# Mutating a minibinder against methylated-DNA--protein-cysteine methyltransferase

Target, methylated-DNA--protein-cysteine methyltransferase: MTLAGHRTHTVVDSPVGPLTLVAAGGTLAGLYMRRQRHRPPEETFGEPDPEPFTEVVEQLRAYFDGRLTAFELPMVFDGTPFQRRVWAALRDIPYGETITYGQLADRIGQPGAARAVGLANGKNPIGIIVPCHRVVGSTGHLTGYGGGLATKQQLLDLERGVAGACLF

Starting binder: MKISDERADRVVSNYLEDYDDPDPEEAKKFYKKLLDYVLEKKGEDFKPETDEEIEKALDEFIDEYPEWLAKNQ

Predicted structure:
């Protein structure tokens, strides 16, 4: 399925570096880091226009400040039906928690399909907001993040600090 | 359908980097098997000019052939 609509983009600063936000028809369709696997070509981002992204930026700011644990934003996904099922299931992984690729495969009704799920997870078009960083290998080892392992660890540390800090 | 060995290795390597499999040698075999099967199903008319076209074909295959996926994971 191909998303229709006029594309616009903006770039915002963040603790993990500049983030490029992309909208299709005014609805969030992409979030990309400067160095990221599967980053679309720059010419596909459309015109620079910060207006569609005001609430996205506010929620991203709150997230990085440790004040937001769930994004509430309209989004559109450009992908195959399988990819969209994987990306939708990512949104159900609670803040500060992780699951394995095998567990994600189970959740979408495809037990044993961890490798196929990993492929879809790596092509997540809206990083951070759709939390592909919350999926880890069966050993708990951090791998397979398009923005780099340091960024994945940073996001998880942020979330675990907020969620797990109340041991006193 | 044939693509160069170098191109096949590059595409498979990109998939290995997307997903840290606890058994990398078996993961490589899986991704090579997937790629080989997709190229066979596409036939001689599939002449991808970019790696992205190959990856799109892999993504579509996964979506269209769930029984292959269940048998070969």
């Amino acid at each position: 399925m191909t998303l229709a609509g006029h594309r616009t983009h903006t770039v915002v600063d963040s603790p993990v570096g500049p983030l490029t936000l992309v909208a299709a028809g005014g609805t969030l369709a992409g979030l990309y880091m400067r160095r990221q696997r599967h980053r679309p070509p720059e010419e596909t981002f459309g015109e620079p226009d910060p207006e569609p992204f005001t609430e996205v930026v506010e929620q991203l700011r709150a997230y990085f400040d440790g004040r937001l644990t769930a994004f509430e934003l309209p989004m559109v996904f450009d992908g195959t039906p399988f990819q969209r099922r994987v990306w939708a299931a990512l949104r159900d992984i609670p803040y500060g928690e992780t699951i394995t690729y095998g567990q994600l495969a189970d959740r979408i009704g495809q037990p044993g399909a961890a490798r196929a799920v990993g492929l879809a997870n790596g092509k997540n078009p809206i990083g951070i907001i759709v939390p592909c960083h919350r999926v880890v290998g069966s050993t708990g080892h951090l791998t397979g993040y398009g923005g780099g392992l340091a960024t994945k660890q940073q996001l998880l540390d942020l979330e675990r600090g907020v969620a797990g800090a109340c041991l006193f | 359908m044939k693509i160069s060995d170098e191109r096949a290795d590059r595409v498979v390597s990109n998939y290995l980097e997307d997903y840290d499999d606890p058994d990398p040698e078996e993961a490589k075999k899986f991704y090579k098997k997937l790629l080989d099967y997709v190229l066979e199903k596409k036939g001689e008319d599939f002449k991808p000019e970019t790696d992205e076209e190959i990856e799109k074909a892999l993504d579509e295959f996964i979506d269209e052939y769930p029984e292959w996926l269940a048998k070969n994971q």

All structures and binding effects described here are computational predictions, with no experimental measurements behind them.

Trial 1. A70I, in the binder's fourth helix, was predicted to bind worse than the starting design. A70 had made no consistent contact with the target, and with isoleucine in its place the binder could not be docked reliably. That left no trustworthy contacts to explain the result, and the starting design remained the baseline.

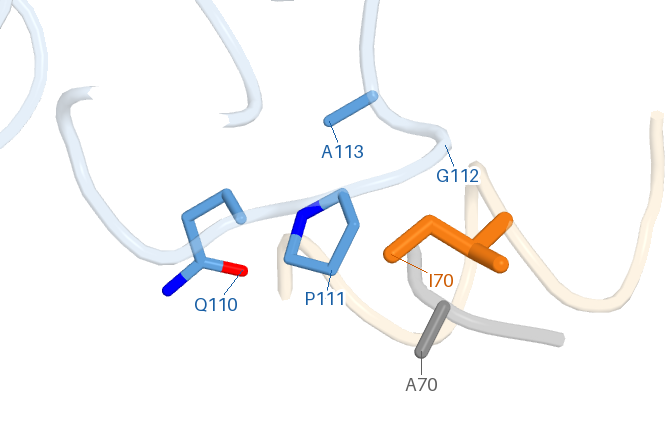
Binder mutation A70I near target Q110, P111, G112 and A113, with the old side chain in gray, the new one in orange and target residues in blue. Here and below, any dashes link polar atoms that lie close in one sampled model; the text counts only contacts that most of the models share.

Trial 2. L69I, one position earlier in the same helix, was predicted to be beneficial. Leucine had rested against target A116, whereas isoleucine lay against target A113, and binder D21 gained packing with target R115. The two side chains are equally large, but isoleucine branches closer to the backbone, a shape that may have suited this patch of small alanines. L69I was carried into the baseline.

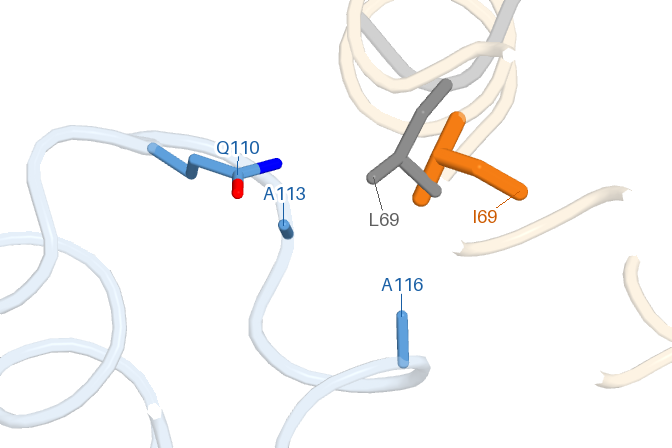
Binder mutation L69I with target Q110, A113 and A116.

Trial 3. With Y19W, in the loop after the binder's first helix, predicted binding was weaker. Tyrosine had packed against target R115 and G118; tryptophan kept these partners and also reached target Y101 and A114. Touching more of the target was therefore not enough. The larger ring system may have fitted awkwardly, although the contacts did not show why, and tyrosine was retained.

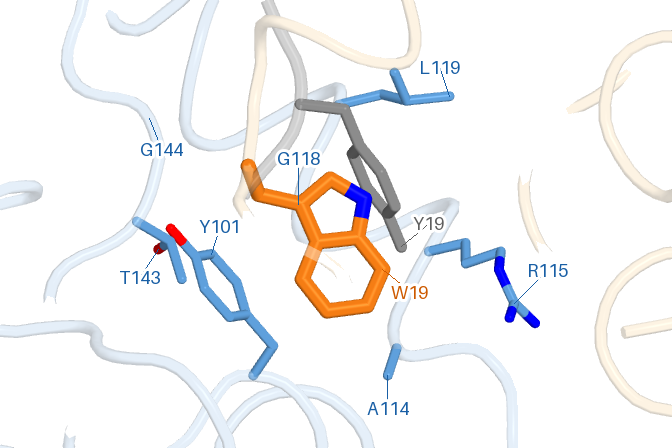
Binder mutation Y19W with target Y101, A114, R115 and G118 among the surrounding residues.

Trial 4. Y31F, in the binder's second helix, was predicted to be deleterious. The mutation removed only a hydroxyl group, and the ring still met target L119. Elsewhere, binder I62 and I69 gained packing with target A116 and binder P66 with target F82, while binder D18, D21 and Q73 lost packing with target H38, R115 and G112, respectively. The hydroxyl may have helped position the binder, and Y31 stayed.

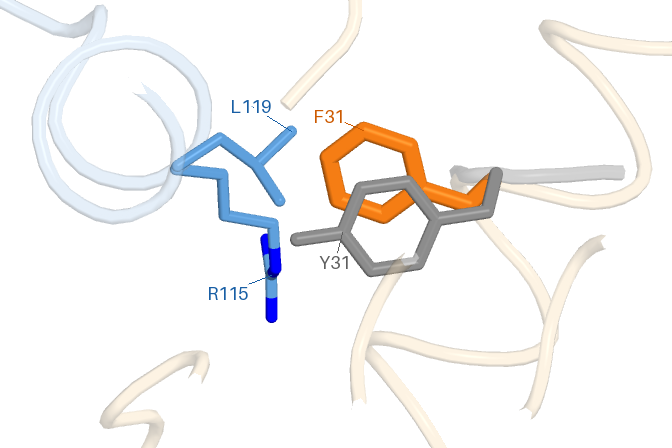
Binder mutation Y31F beside target R115 and L119.

Trial 5. D21E lengthened an acidic side chain in the binder's first loop and was predicted to bind worse. Aspartate had both packed against target R115 and formed a salt bridge with it, whereas glutamate kept only the bridge. Binder Y31 picked up packing with R115, and binder Q73 lost it with target G112. Preserving the charge was not sufficient, perhaps because a longer side chain sat less comfortably here. The baseline was unchanged.

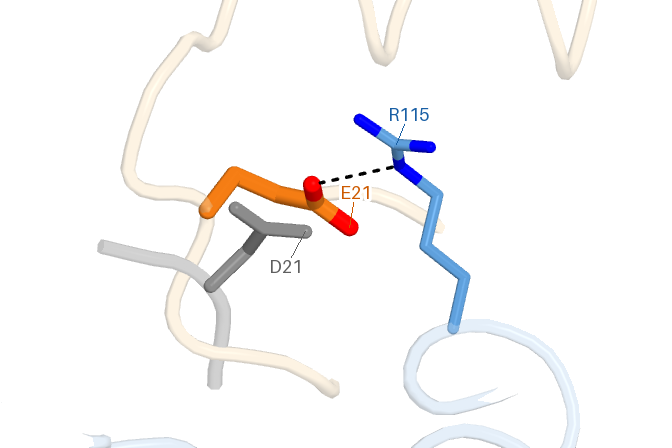
Binder mutation D21E next to target R115.

Trial 6. A70I, now made alongside I69, was predicted to be neutral. Alanine had only grazed target P111 and G112, while isoleucine reached the nonpolar side chains of target F82, A113 and A116. The binder also shifted, gaining hydrogen bonds to target K123 and Q83, but its Y15 lost target L119 and its D18 lost target H38. Gains around the last two helices apparently offset losses around the first loop, and the mutation was not kept.

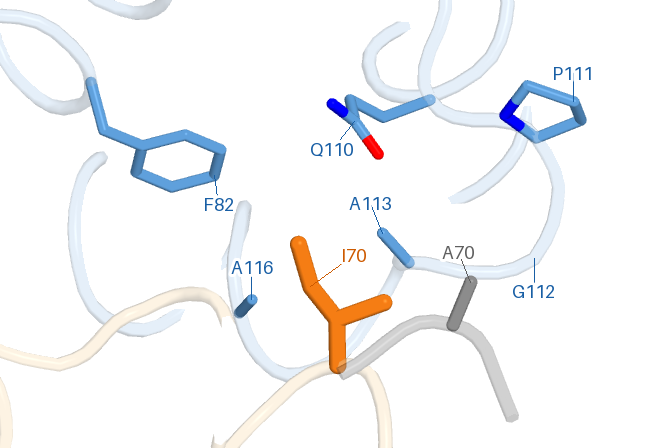
Binder mutation A70I with target F82, A113 and A116 and the neighboring Q110 to G112.

Trial 7. A70E put a charge at the same position and was predicted to be damaging. Unlike the barely engaged alanine, glutamate packed against target G112 and A113 and hydrogen-bonded to the backbone of target A114 and R115. However, binder Q73 lost its own bond to the R115 backbone and its packing with A113, and binder D21 lost packing with R115. Glutamate may simply have displaced an existing partner while paying to shed water from its charge. It was discarded.

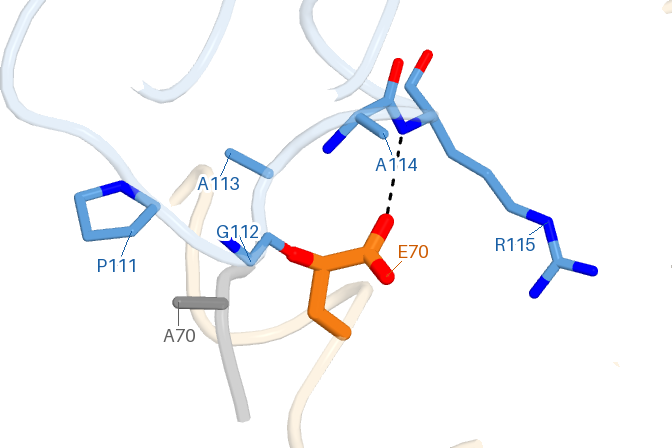
Binder mutation A70E along target P111, G112, A113, A114 and R115.

Trial 8. For P66V, at the start of the binder's fourth helix, predicted binding was much weaker. Proline had only brushed target Q110, yet the valine variant gave no dependable binding arrangement. Proline restricts the backbone and often suits the first turn of a helix, so its value may have lain in shaping the binder. P66 was retained.

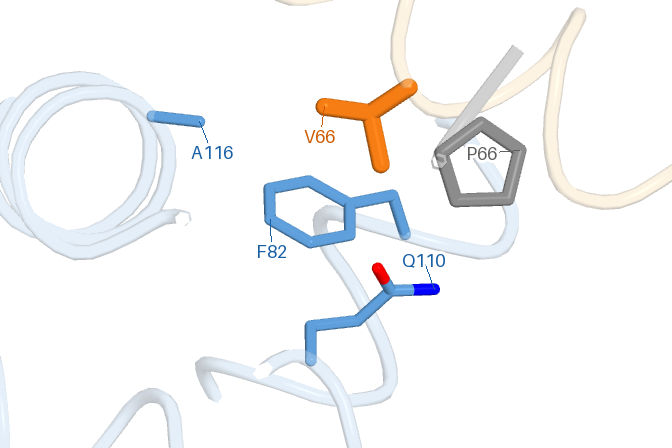
Binder mutation P66V near target F82, Q110 and A116.

Trial 9. D21G/D59R, changing the binder's first loop and third helix together, was predicted to be highly advantageous. Position 21 gave up its packing and salt bridge with target R115, and the glycine backbone hydrogen-bonded to target T143. Position 59 lost its salt bridge to target K123, and arginine found no steady partner. The binder settled into a new pose, in which its D18 bridged to K123 and packed against target G122, and its N14 formed a backbone hydrogen bond to target H38. Binder F30 and I62 lost packing with target R115 and F82, respectively. Glycine's small size and flexibility may have let the loop sit closer, but this trial alone could not separate the mutations. Both entered the baseline.

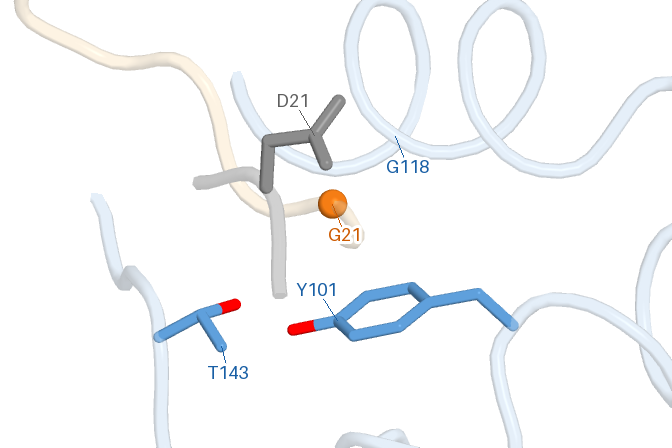
Binder mutation D21G with target Y101, G118 and T143, the old binder being laid onto the new pose.

Trial 10. Y19W, made in this new baseline, was predicted to bind far worse. Tyrosine had been lying against target R115, G118 and L119, and with tryptophan no reliable pose emerged. Together with trial 3, this suggested that the site accommodated the larger ring system poorly in either pose. Y19 stayed.

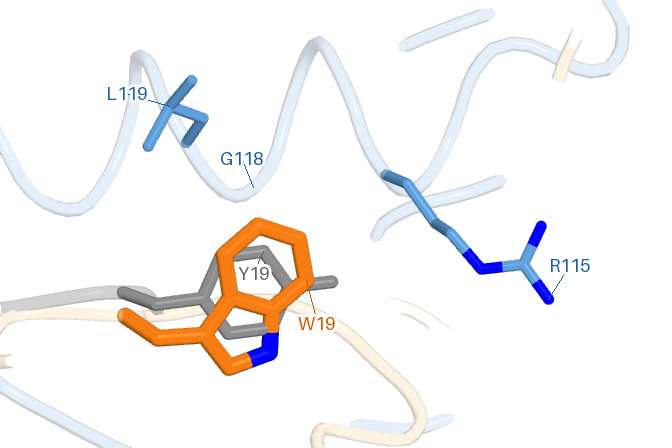
Binder mutation Y19W at target R115, G118 and L119.

Trial 11. R59D restored the original residue in the binder's third helix and was predicted to be tolerated, with essentially no change. Arginine had lacked a steady contact, and aspartate only skimmed target T80 and Q83. Other contacts were traded: binder F30 regained target R115, for example, while binder I62 lost target L119. Because this variant kept G21 without R59, it pointed to D21G as the source of the gain in trial 9. The baseline kept R59.

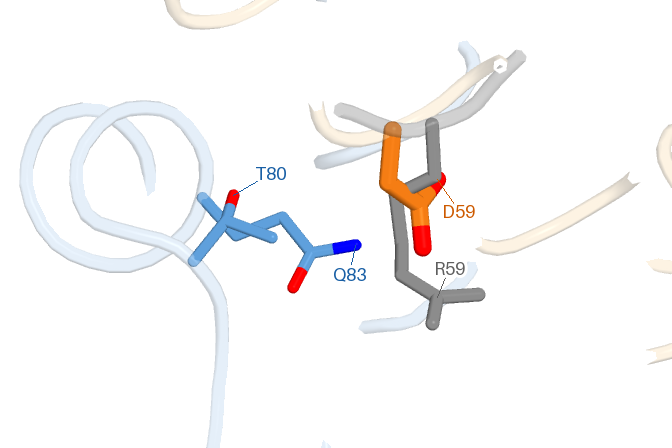
Binder mutation R59D near target T80 and Q83, with the old binder superposed on the new pose.

Trial 12. D18Q, in the binder's first loop, weakened predicted binding. Aspartate had packed against target H38 and G122 and formed a salt bridge with target K123. Glutamine still touched H38 and K123, but it lost G122 and, being uncharged, could not form the bridge. A short acidic side chain appeared to suit this spot beside the lysine, and D18 was kept.

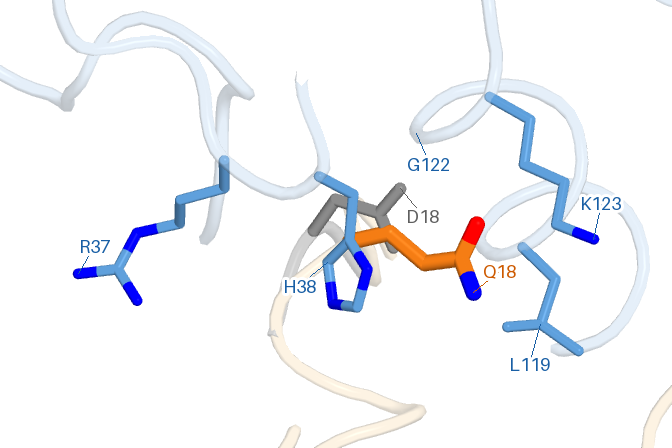
Binder mutation D18Q among target R37, H38, L119, G122 and K123.

Trial 13. A70I, this time in the baseline carrying G21 and R59, was predicted to be advantageous. Alanine had made only glancing contacts, and isoleucine packed against target F82, A113 and A116, as in trial 6. Here, though, the binder did not shift, and its A27, F30 and Y31 gained packing with target R115 while its Q73 lost it. The pose adopted in trial 9 may have allowed isoleucine to fill the nonpolar patch without pulling the first loop away. A70I joined the baseline, showing how much a mutation's effect can depend on the rest of the design.

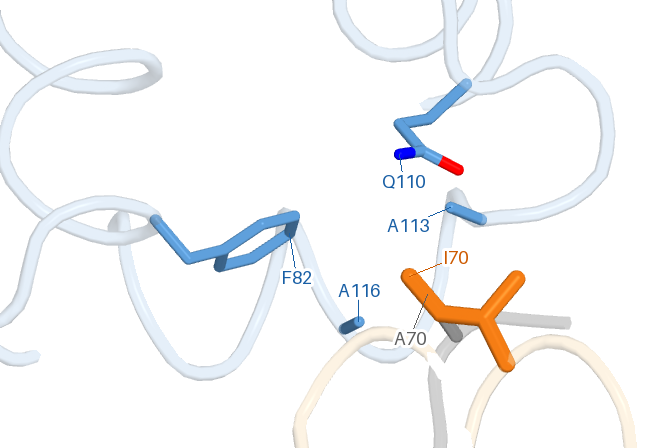
Binder mutation A70I with target F82, Q110, A113 and A116.

Trial 14. E17Q/Y19F, both in the binder's first loop, was predicted to be strongly deleterious. Glutamine still packed against target R37, and phenylalanine against target R115, G118 and L119, just as their predecessors had. Binder P66 lost target F82, while binder Q73 gained a hydrogen bond to the R115 backbone. These modest changes did little to explain so large a drop. The missing charge, the missing hydroxyl or both could have been responsible, and neither mutation was kept.

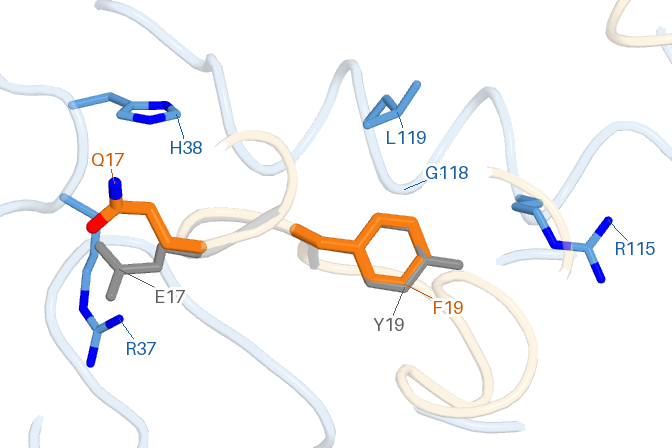
Binder mutations E17Q/Y19F with target R37, H38, R115, G118 and L119.

Trial 15. G21D/Y65N, in the binder's first loop and the turn before its fourth helix, was predicted to bind much worse. Aspartate recovered the salt bridge to target R115 at the expense of glycine's backbone bond to target T143. The pose shifted, and binder N14, E17 and D18 lost contacts with target H38, R37 and G122, respectively, although D18 gained a bridge to R37. This fitted a preference for glycine at position 21. Position 65 had no steady target contact with either residue, but Y65N could have affected the binder's fold, so the drop could not be assigned to G21D alone. The baseline stood.

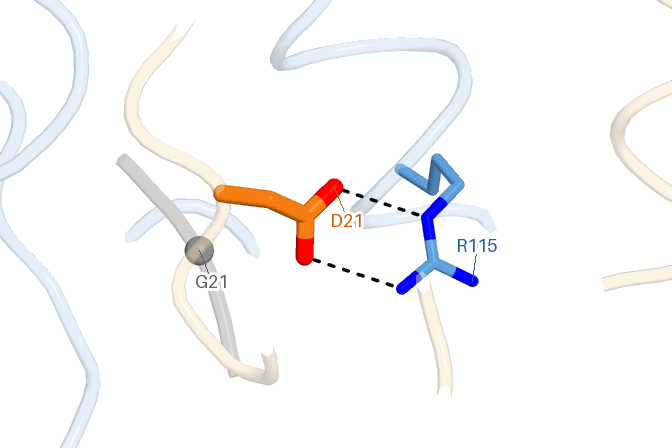
Binder mutation G21D beside target R115, with the old binder overlaid on the new pose.

Trial 16. With P66V made in the baseline containing I70, predicted binding was far weaker. Valine packed against target F82 as proline had, but the binder moved, and its P22, I62 and I70 lost packing with target R115, L119 and A113, respectively. As in trial 8, proline probably supplied a backbone geometry that valine could not, and it was retained.

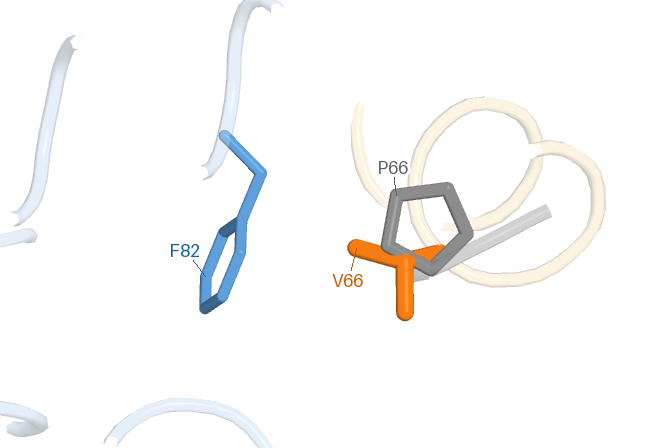
Binder mutation P66V against target F82.

Trial 17. E17F, in the binder's first loop, was predicted to be severely damaging. Glutamate had packed against target R37, whereas phenylalanine engaged it only through a backbone hydrogen bond. Binder Y15, Y19 and D20 made new contacts, but binder N14 and D18 lost their bond and packing with target H38, and Y15 lost target L119. An acidic residue may suit the neighborhood of this arginine even without a steady salt bridge, which would also fit trial 14. E17 stayed.

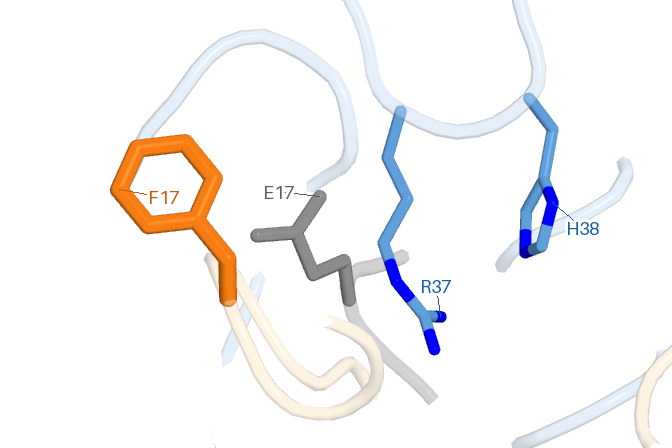
Binder mutation E17F near target R37 and H38.

The best design overall came from trial 13. It carried D21G/D59R/L69I/A70I, had a confidently modelled interface and was predicted to bind far better than the starting design.

Final binder: MKISDERADRVVSNYLEDYDGPDPEEAKKFYKKLLDYVLEKKGEDFKPETDEEIEKALREFIDEYPEWIIKNQ

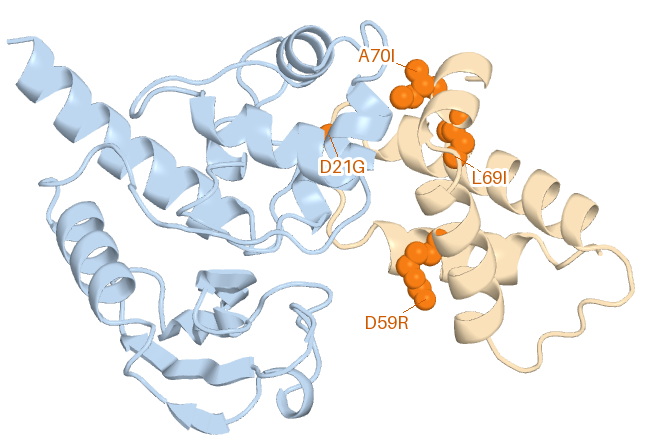
The whole final complex, with the target in pale blue, the binder in pale orange and side chains that differ from the start as orange spheres.

For this target, the predictions favored a closely fitted first loop on the binder: acidic E17 beside target R37, a short acid at position 18 facing target K123, tyrosine at 19 against target R115, G118 and L119, and glycine at 21 with its backbone bonded to target T143. Binder D20 was never mutated, but in the final model it hydrogen-bonded to target Y101, G118 and N121 and formed a salt bridge with target K152. In the binder's helices, the predictions favored tyrosine at 31 against target R115 and L119, proline at 66 beside target F82, and isoleucine at 69. Isoleucine at 70, covering target F82, A113 and A116, helped only once the first loop had been reseated, while position 59 accepted either charge.

The predictions argued against tryptophan at binder position 19, an acidic side chain at 21 or 70, phenylalanine at 17 or 31, glutamine at 18 and valine at 66. Extra contacts at a mutated residue were a poor guide on their own; the favored designs kept the first loop and the fourth helix seated on the target together.